# Side-chain preferences of a minibinder against a viral coil-containing protein

The target is a viral protein known as a coil-containing protein, or possibly one domain of it. Its binding site combines aromatic side chains on β-strands with a neighbouring loop and several acidic residues.

Target sequence: MLDNEEYKNLVKDGAEFLIGSCEPLFIVGSIFNDQLTLLCSKFLTEGDTTSNKFESRLSALKEQFEQDVADKMEQLEYFNCETCGWWCWGEERADTREAQVCTDCHEEDED

Starting minibinder, 73 residues: NERIFYERAYLYFVFLLKRFKKKASSKISKRLVKELEKYIKIFKYILDNNFDKESLKSTRQEIKRLILKLARQ

Co-folded model of the target and the binder:
Amino acid sequence: MLDNEEYKNLVKDGAEFLIGSCEPLFIVGSIFNDQLTLLCSKFLTEGDTTSNKFESRLSALKEQFEQDVADKMEQLEYFNCETCGWWCWGEERADTREAQVCTDCHEEDED
Amino acid sequence: NERIFYERAYLYFVFLLKRFKKKASSKISKRLVKELEKYIKIFKYILDNNFDKESLKSTRQEIKRLILKLARQ
């Protein structure tokens, strides 16, 4: 994760936005677009001020942000159920080796 | 950590309830909104009092089912 305090706080905010919800991971780049855009402008060096490079760097920053939020969710012991889409507490994970599925959805499949 | 999860879940349920209240126009959807509100209040009561984990899990599952029914309306 980038060693920038403002960025680290945004990752925390992104994770908090998802906790207990059924919002997909990819939406965090849109929700925090303005803040990520501002940070992107602050990260640019003297040689990287062109608009073409800015858009590419912003896209890359958004992709990194999504991954860092996902890593933060995992660190906090949350997972996104592949069946219902809810962000669940780790203790809700079904006892299966291959899928991130909550116990409620796993029980429905066995019926 | 577990308490934080259920506190955030409550805030999200309240957010969705407000959206469904604005959207509900049919007799069925309005009935479902009233039922959803009832279960969210029960969830909040459990969260604020004894924090009974099994009751929170059970109530959350009913809330999720009602949200799904409303989303399909």

From the binder's first helix, F5 rests against target G20, Y78, C88 and W89, while R8 contacts target E16 and I19. Binder Y12, F13, K64 and I67 gather around target W86. From the third helix, K53, R60 and K64 form salt bridges with target E91, E92 and D104, respectively.

All structures and binding outcomes here are computed rather than measured. Each mutant is built on the running best, initially the starting design, and compared with it.

## 1. F to Y at position 13

After F to Y at position 13, the binder is predicted to show a large loss in affinity relative to the running best. F13, in the first helix, lies against target W86, whereas the tyrosine mutant cannot be placed reliably on the target. The added hydroxyl may be hard to accommodate in this nonpolar contact. F13 stays.

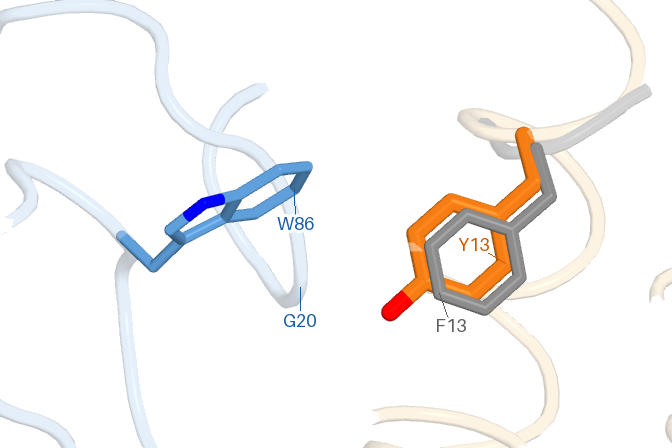
F to Y at position 13 near target G20 and W86, with the old side chain gray, the new one orange and target residues blue. Dashes in these pictures mark polar contacts in a single prediction; some don't hold up in repeat predictions, and the text doesn't count them.

## 2. F to A at position 13

For the binder carrying F to A at position 13, predicted association is strongly disfavored relative to the running best. Alanine removes the ring that meets target W86, and again no dependable binding mode emerges. Together with the tyrosine result, this suggests a need for both bulk and nonpolar character, and F13 is retained.

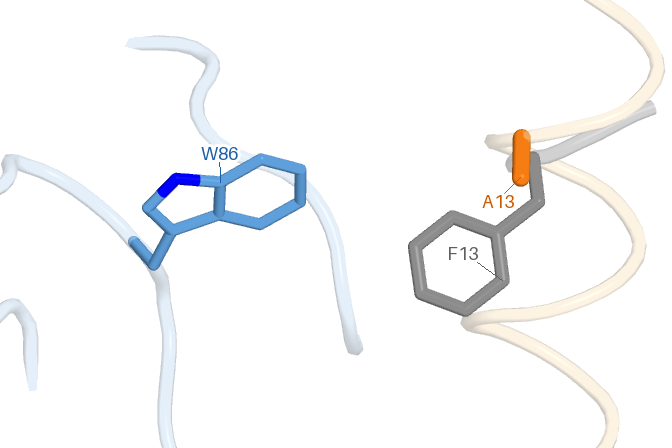
F to A at position 13, beside target W86.

## 3. I to H at position 4

The modeled complex suggests that I to H at position 4 tightens binding. In the first helix, I4 only grazes target Y78, while histidine lies against target E16 and hydrogen-bonds to it. Binder R8 also gains a salt bridge with E16. A polar ring appears to suit this acidic neighbour, and the H4 mutant becomes the running best.

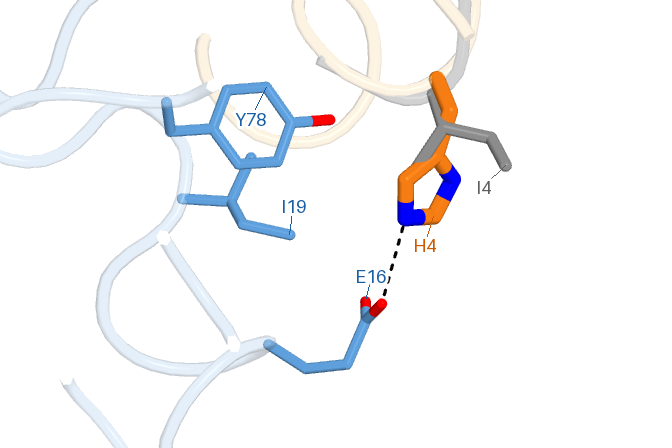
I to H at position 4, with target E16, I19 and Y78.

## 4. A to L at position 9

A to L at position 9 is expected to impair binding severely. A9, in the first helix, lightly touches target I19 and G20, and with leucine the complex has no trustworthy arrangement. The helix probably approaches this loop too closely to admit a large side chain. Alanine is kept.

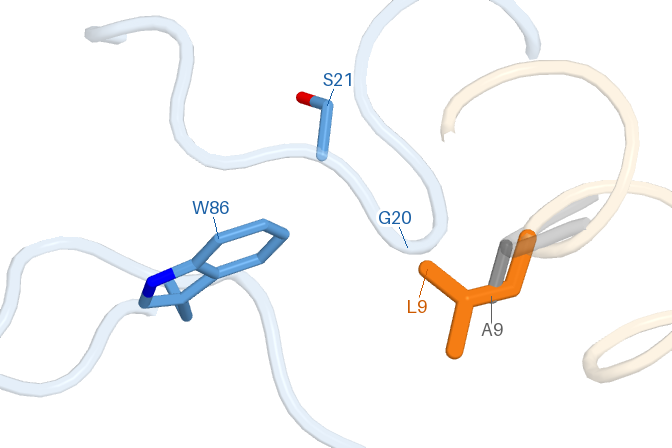
A to L at position 9, laid onto the earlier design's pose, with target G20, S21 and W86.

## 5. Q to R at position 61

After Q to R at position 61, the binder shows a predicted gain in affinity. Arginine preserves the glutamine's packing against target D104 and reaches from the third helix to form a salt bridge with target E107. A long cationic side chain plausibly complements this acidic stretch. R61 joins H4 in the running best.

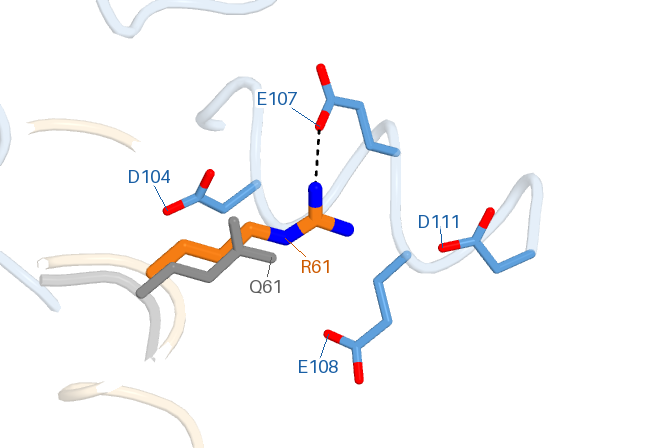
Q to R at position 61, with target D104, E107, E108 and D111.

## 6. E to K at position 62

With E to K at position 62, computed association is on par with the running best. Neither side chain makes a lasting target contact from this third-helix position. Added positive charge thus seems to need a partner within reach, and the mutation is not carried forward.

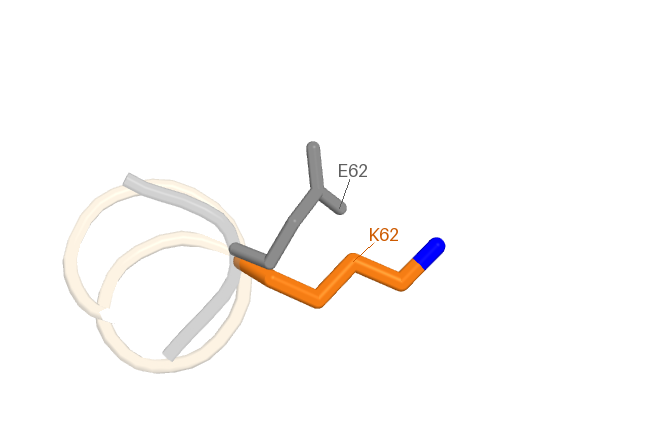
E to K at position 62, with no target residue close enough to be drawn.

## 7. F to Y at position 5

The modeled complex suggests that F to Y at position 5 greatly loosens binding. Tyrosine keeps the contacts with target G20, Y78, C88 and W89 and adds a hydrogen bond to target E92, as does binder Y6. Binder R60 gains a salt bridge with target D104 but loses its hydrogen bond to the target W87 backbone, and binder K53 parts from target E91. The hydroxyl seems to rearrange the polar network at a cost its new bonds do not repay. F5 stays.

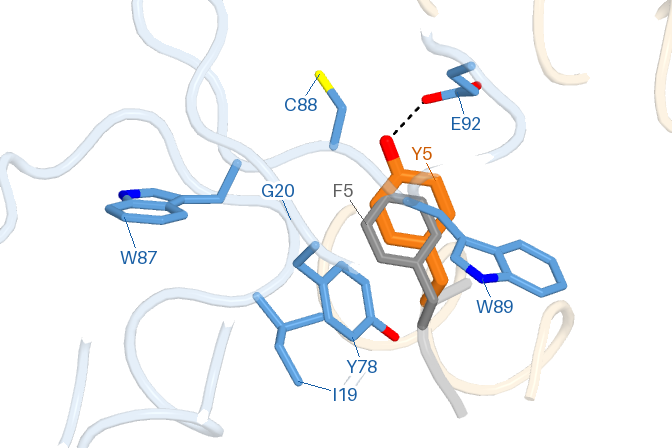
F to Y at position 5, with target G20, Y78, C88, W89 and E92.

## 8. F to Y at position 5 and A to V at position 9

Combining F to Y at position 5 with A to V at position 9 is predicted to impair binding severely. V9 now sits against target G20, which Y5 no longer contacts. Y5 again bonds to target E92, and the links from binder K53 to target E91 and binder R60 to target W87 again disappear. Tyrosine alone already gives a large loss, so valine's own effect is unclear. Neither is kept.

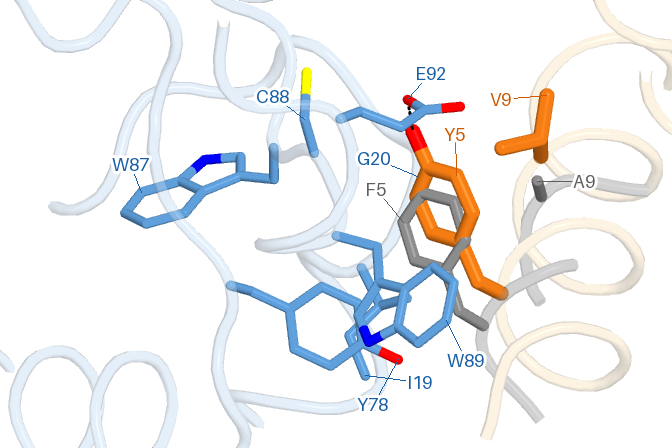
F to Y at position 5 and A to V at position 9, with target G20, Y78, W89 and E92.

## 9. F to Y at position 5 and K to R at position 57

After F to Y at position 5 and K to R at position 57, predicted affinity falls far below that of the running best. In the third helix, K57 only brushes target E91, whereas R57 forms a salt bridge with target E92. Y5 now hydrogen-bonds to the target W87 backbone while binder R60 loses its bond there, which suggests competition for that segment. The pair is discarded.

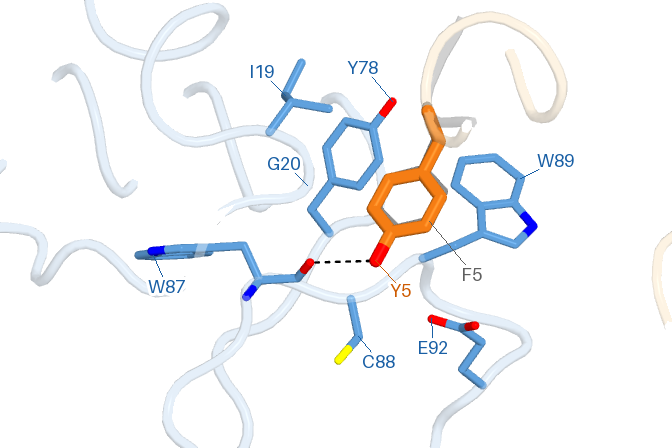
F to Y at position 5, with target I19, G20, Y78, W87, C88 and W89.

## 10. L to G at position 16

For the binder carrying L to G at position 16, modeled association is disfavored. L16 makes marginal contact with target W86, and glycine makes no steady contact. So small a change may not explain the result alone; glycine's flexibility could also destabilize the first helix. L16 remains.

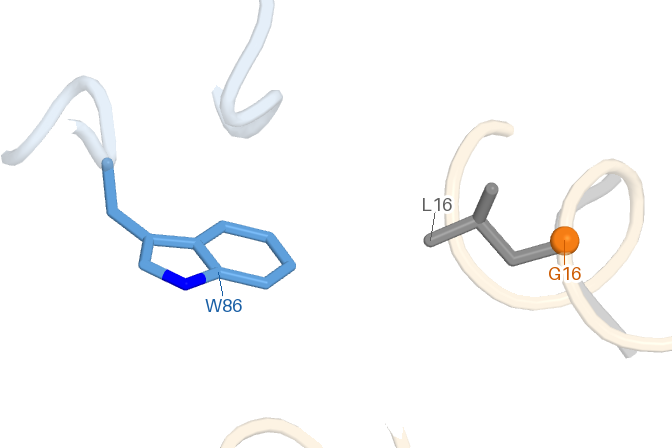
L to G at position 16, near target W86.

## 11. R to F at position 8 and K to R at position 64

The modeled complex suggests that R to F at position 8 with K to R at position 64 greatly loosens binding. F8 lies against target E16 and I19 but cannot supply arginine's salt bridge or backbone hydrogen bond to E16, and binder H4 also loses hold of that glutamate. R64 reproduces lysine's contacts with target W86 and D104. The contacts point toward position 8, although neither mutation is tested alone. Both are dropped.

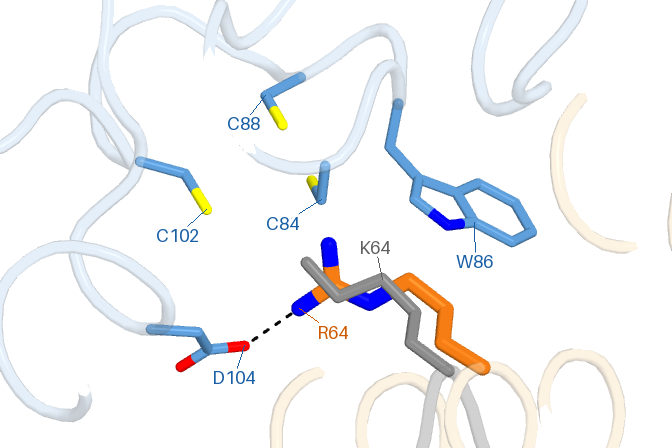
K to R at position 64, with target C84, W86, C88, C102 and D104.

## 12. R to H at position 60

R to H at position 60 is expected to impair binding. R60 ties the third helix to both the backbone of target W87 and the carboxylate of target E92, while histidine scarcely reaches E92. Binder K64 picks up a salt bridge with that glutamate, but apparently cannot compensate for a shorter, mostly neutral residue at position 60. Arginine stays.

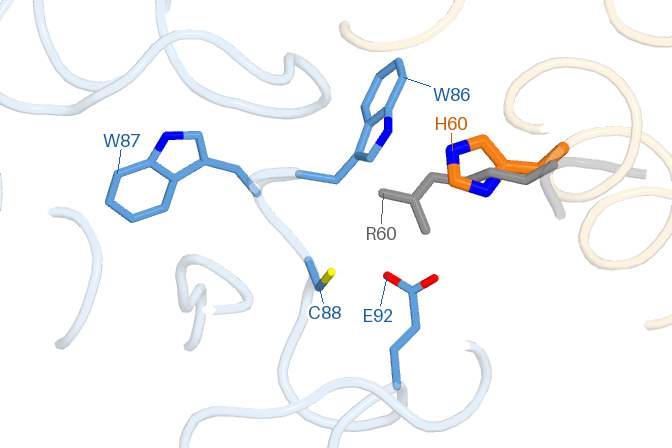
R to H at position 60, with target W86, W87, C88 and E92.

## 13. E to Y at position 2 and R to Q at position 8

After E to Y at position 2 and R to Q at position 8, the binder shows a predicted loss in affinity. Y2, early in the first helix, still meets target W89 and removes a negative charge near target E91. Q8 contacts target I19 and hydrogen-bonds to target E16, but forms no salt bridge. Losing that ion pair may outweigh any relief of repulsion, though the effects cannot be separated. Neither mutation is retained.

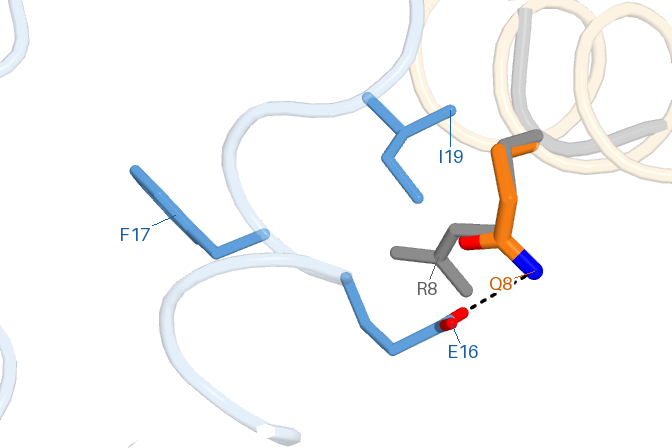
R to Q at position 8, with target E16, F17 and I19.

## 14. E to Y at position 2 and F to Y at position 5

With E to Y at position 2 and F to Y at position 5, computed association is strongly disfavored. Y2 maintains contact with target W89, and Y5 bonds to target E92. As in every Y5 mutant, binder R60 loses its bond to the target W87 backbone, a plausible shared cause. The running best is unchanged.

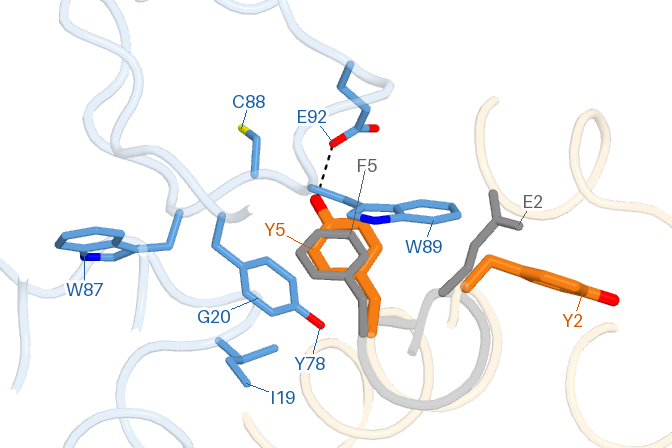
F to Y at position 5 and E to Y at position 2, with target Y78, W87, W89 and E92.

## 15. N to S at position 1

The modeled complex suggests that N to S at position 1 leaves binding essentially unchanged. At the binder's amino terminus, just ahead of the first helix, both residues merely skim target Y78 and W89. Either small polar side chain seems acceptable, and N1 is kept.

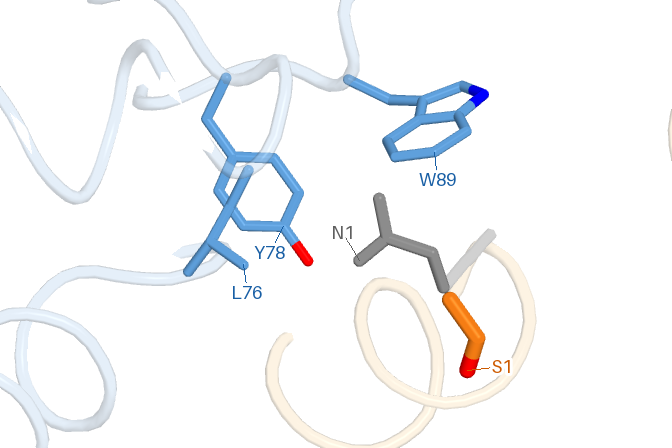
N to S at position 1, with target L76, Y78 and W89.

## 16. N to W at position 1

N to W at position 1 is predicted to impair binding. Despite the aromatic neighbours, tryptophan makes only glancing contact with target Y78 and loses asparagine's light touch on target W89. These minor changes do not clearly explain the outcome. N1 stays.

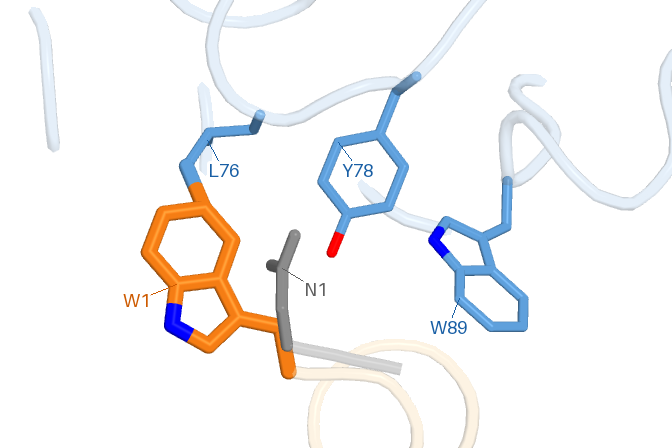
N to W at position 1, with target L76, Y78 and W89.

## 17. K to F at position 64

After K to F at position 64, the binder shows a large predicted loss in affinity. Lysine offers a hydrocarbon stem to target W86 and a charged tip to target D104. With phenylalanine, the binder's placement is uncertain, perhaps because the rigid, uncharged ring cannot fill both roles. K64 is retained.

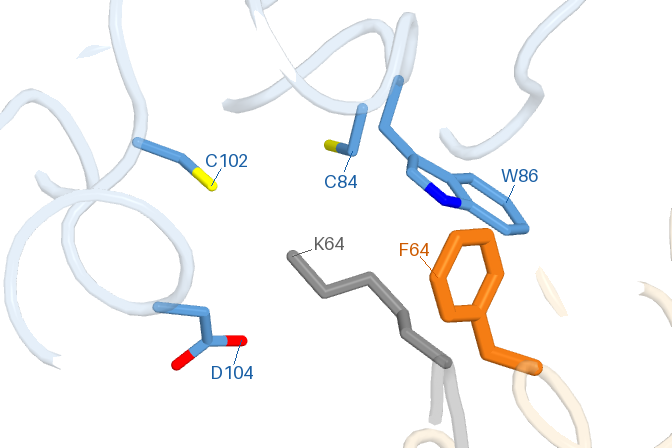
K to F at position 64, with target C84, W86, C102 and D104.

## 18. R to K at position 8 and K to R at position 57

For the binder carrying R to K at position 8 and K to R at position 57, predicted association is favored over the running best. K8 preserves the salt bridge and backbone hydrogen bond to target E16 and the contact with target I19, and adds packing against E16. Position 57 exchanges a faint contact with target E91 for faint ones with target E92, T103 and D104. Binder E2 gains a hydrogen bond to target W89. A subtly better fit is plausible, but neither mutation can be credited alone. Both enter the running best.

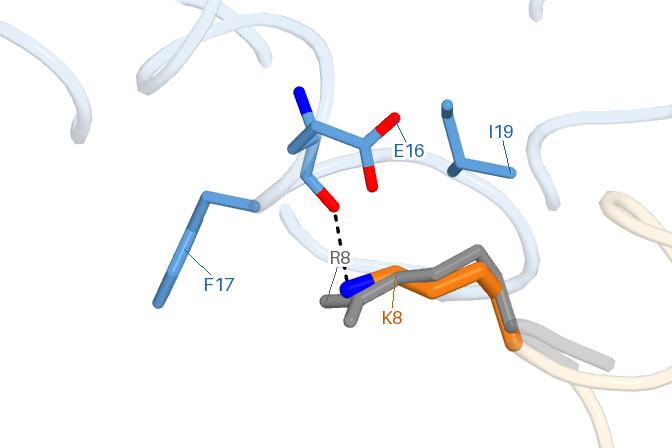
R to K at position 8, with target E16, F17 and I19.

## 19. F to D at position 13

The modeled complex suggests that F to D at position 13 greatly loosens binding. Aspartate hardly touches target W86, replacing aromatic packing with a charge that is probably costly to shield from water. A new contact between binder F5 and target I19 does not appear to compensate. F13 stays.

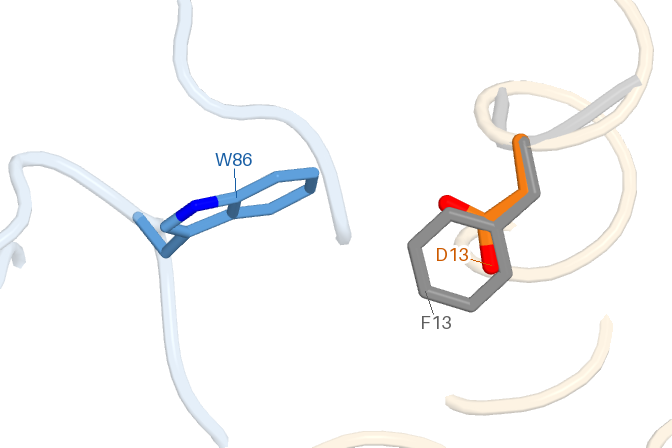
F to D at position 13, beside target W86.

## The final design and the target's preferences

The overall best is mutant 18, whose predicted binding is far better than that of the starting design. It carries I to H at position 4, R to K at position 8, K to R at position 57 and Q to R at position 61, and its interface is modeled with confidence.

Final sequence: NERHFYEKAYLYFVFLLKRFKKKASSKISKRLVKELEKYIKIFKYILDNNFDKESLRSTRREIKRLILKLARQ

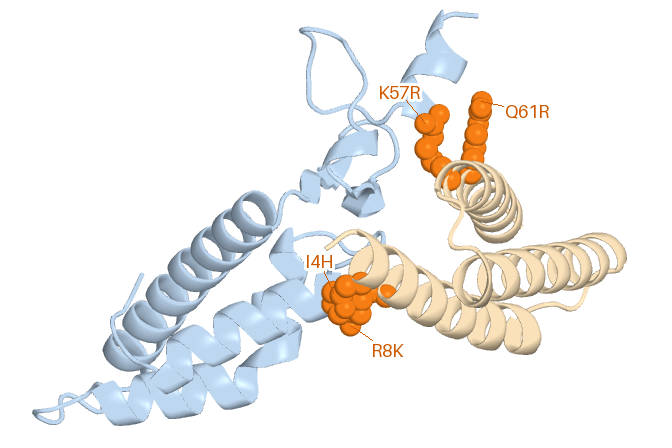
The final complex, with the target pale blue, the binder pale orange and side chains that differ from the start as orange spheres.

The predictions favor a nonpolar centre, with binder F5 against target G20, Y78 and W87 to W89, and binder F13 against target W86. They prefer alanine to leucine at position 9, beside the target loop, and leucine to glycine at position 16. Binder Y12 and I67 also cover target W86, and Y12 hydrogen-bonds to target E23, but neither position is varied.

Around this centre, the predictions favor hydrogen-bond donors and positive charges with specific partners: binder H4 and K8 at target E16, binder R60 at target W87 and E92, and binder K64 at target W86 and D104. Arginine is also preferred at position 61, against target D104, although its salt bridge with target E107 does not persist in the final model.

Positive charge at position 62, away from the target, brings no predicted benefit. The predictions argue against a hydroxyl on either central phenylalanine, a small or acidic residue at position 13, tryptophan at position 1, and the neutral replacements tried at positions 60, 64 and probably 8.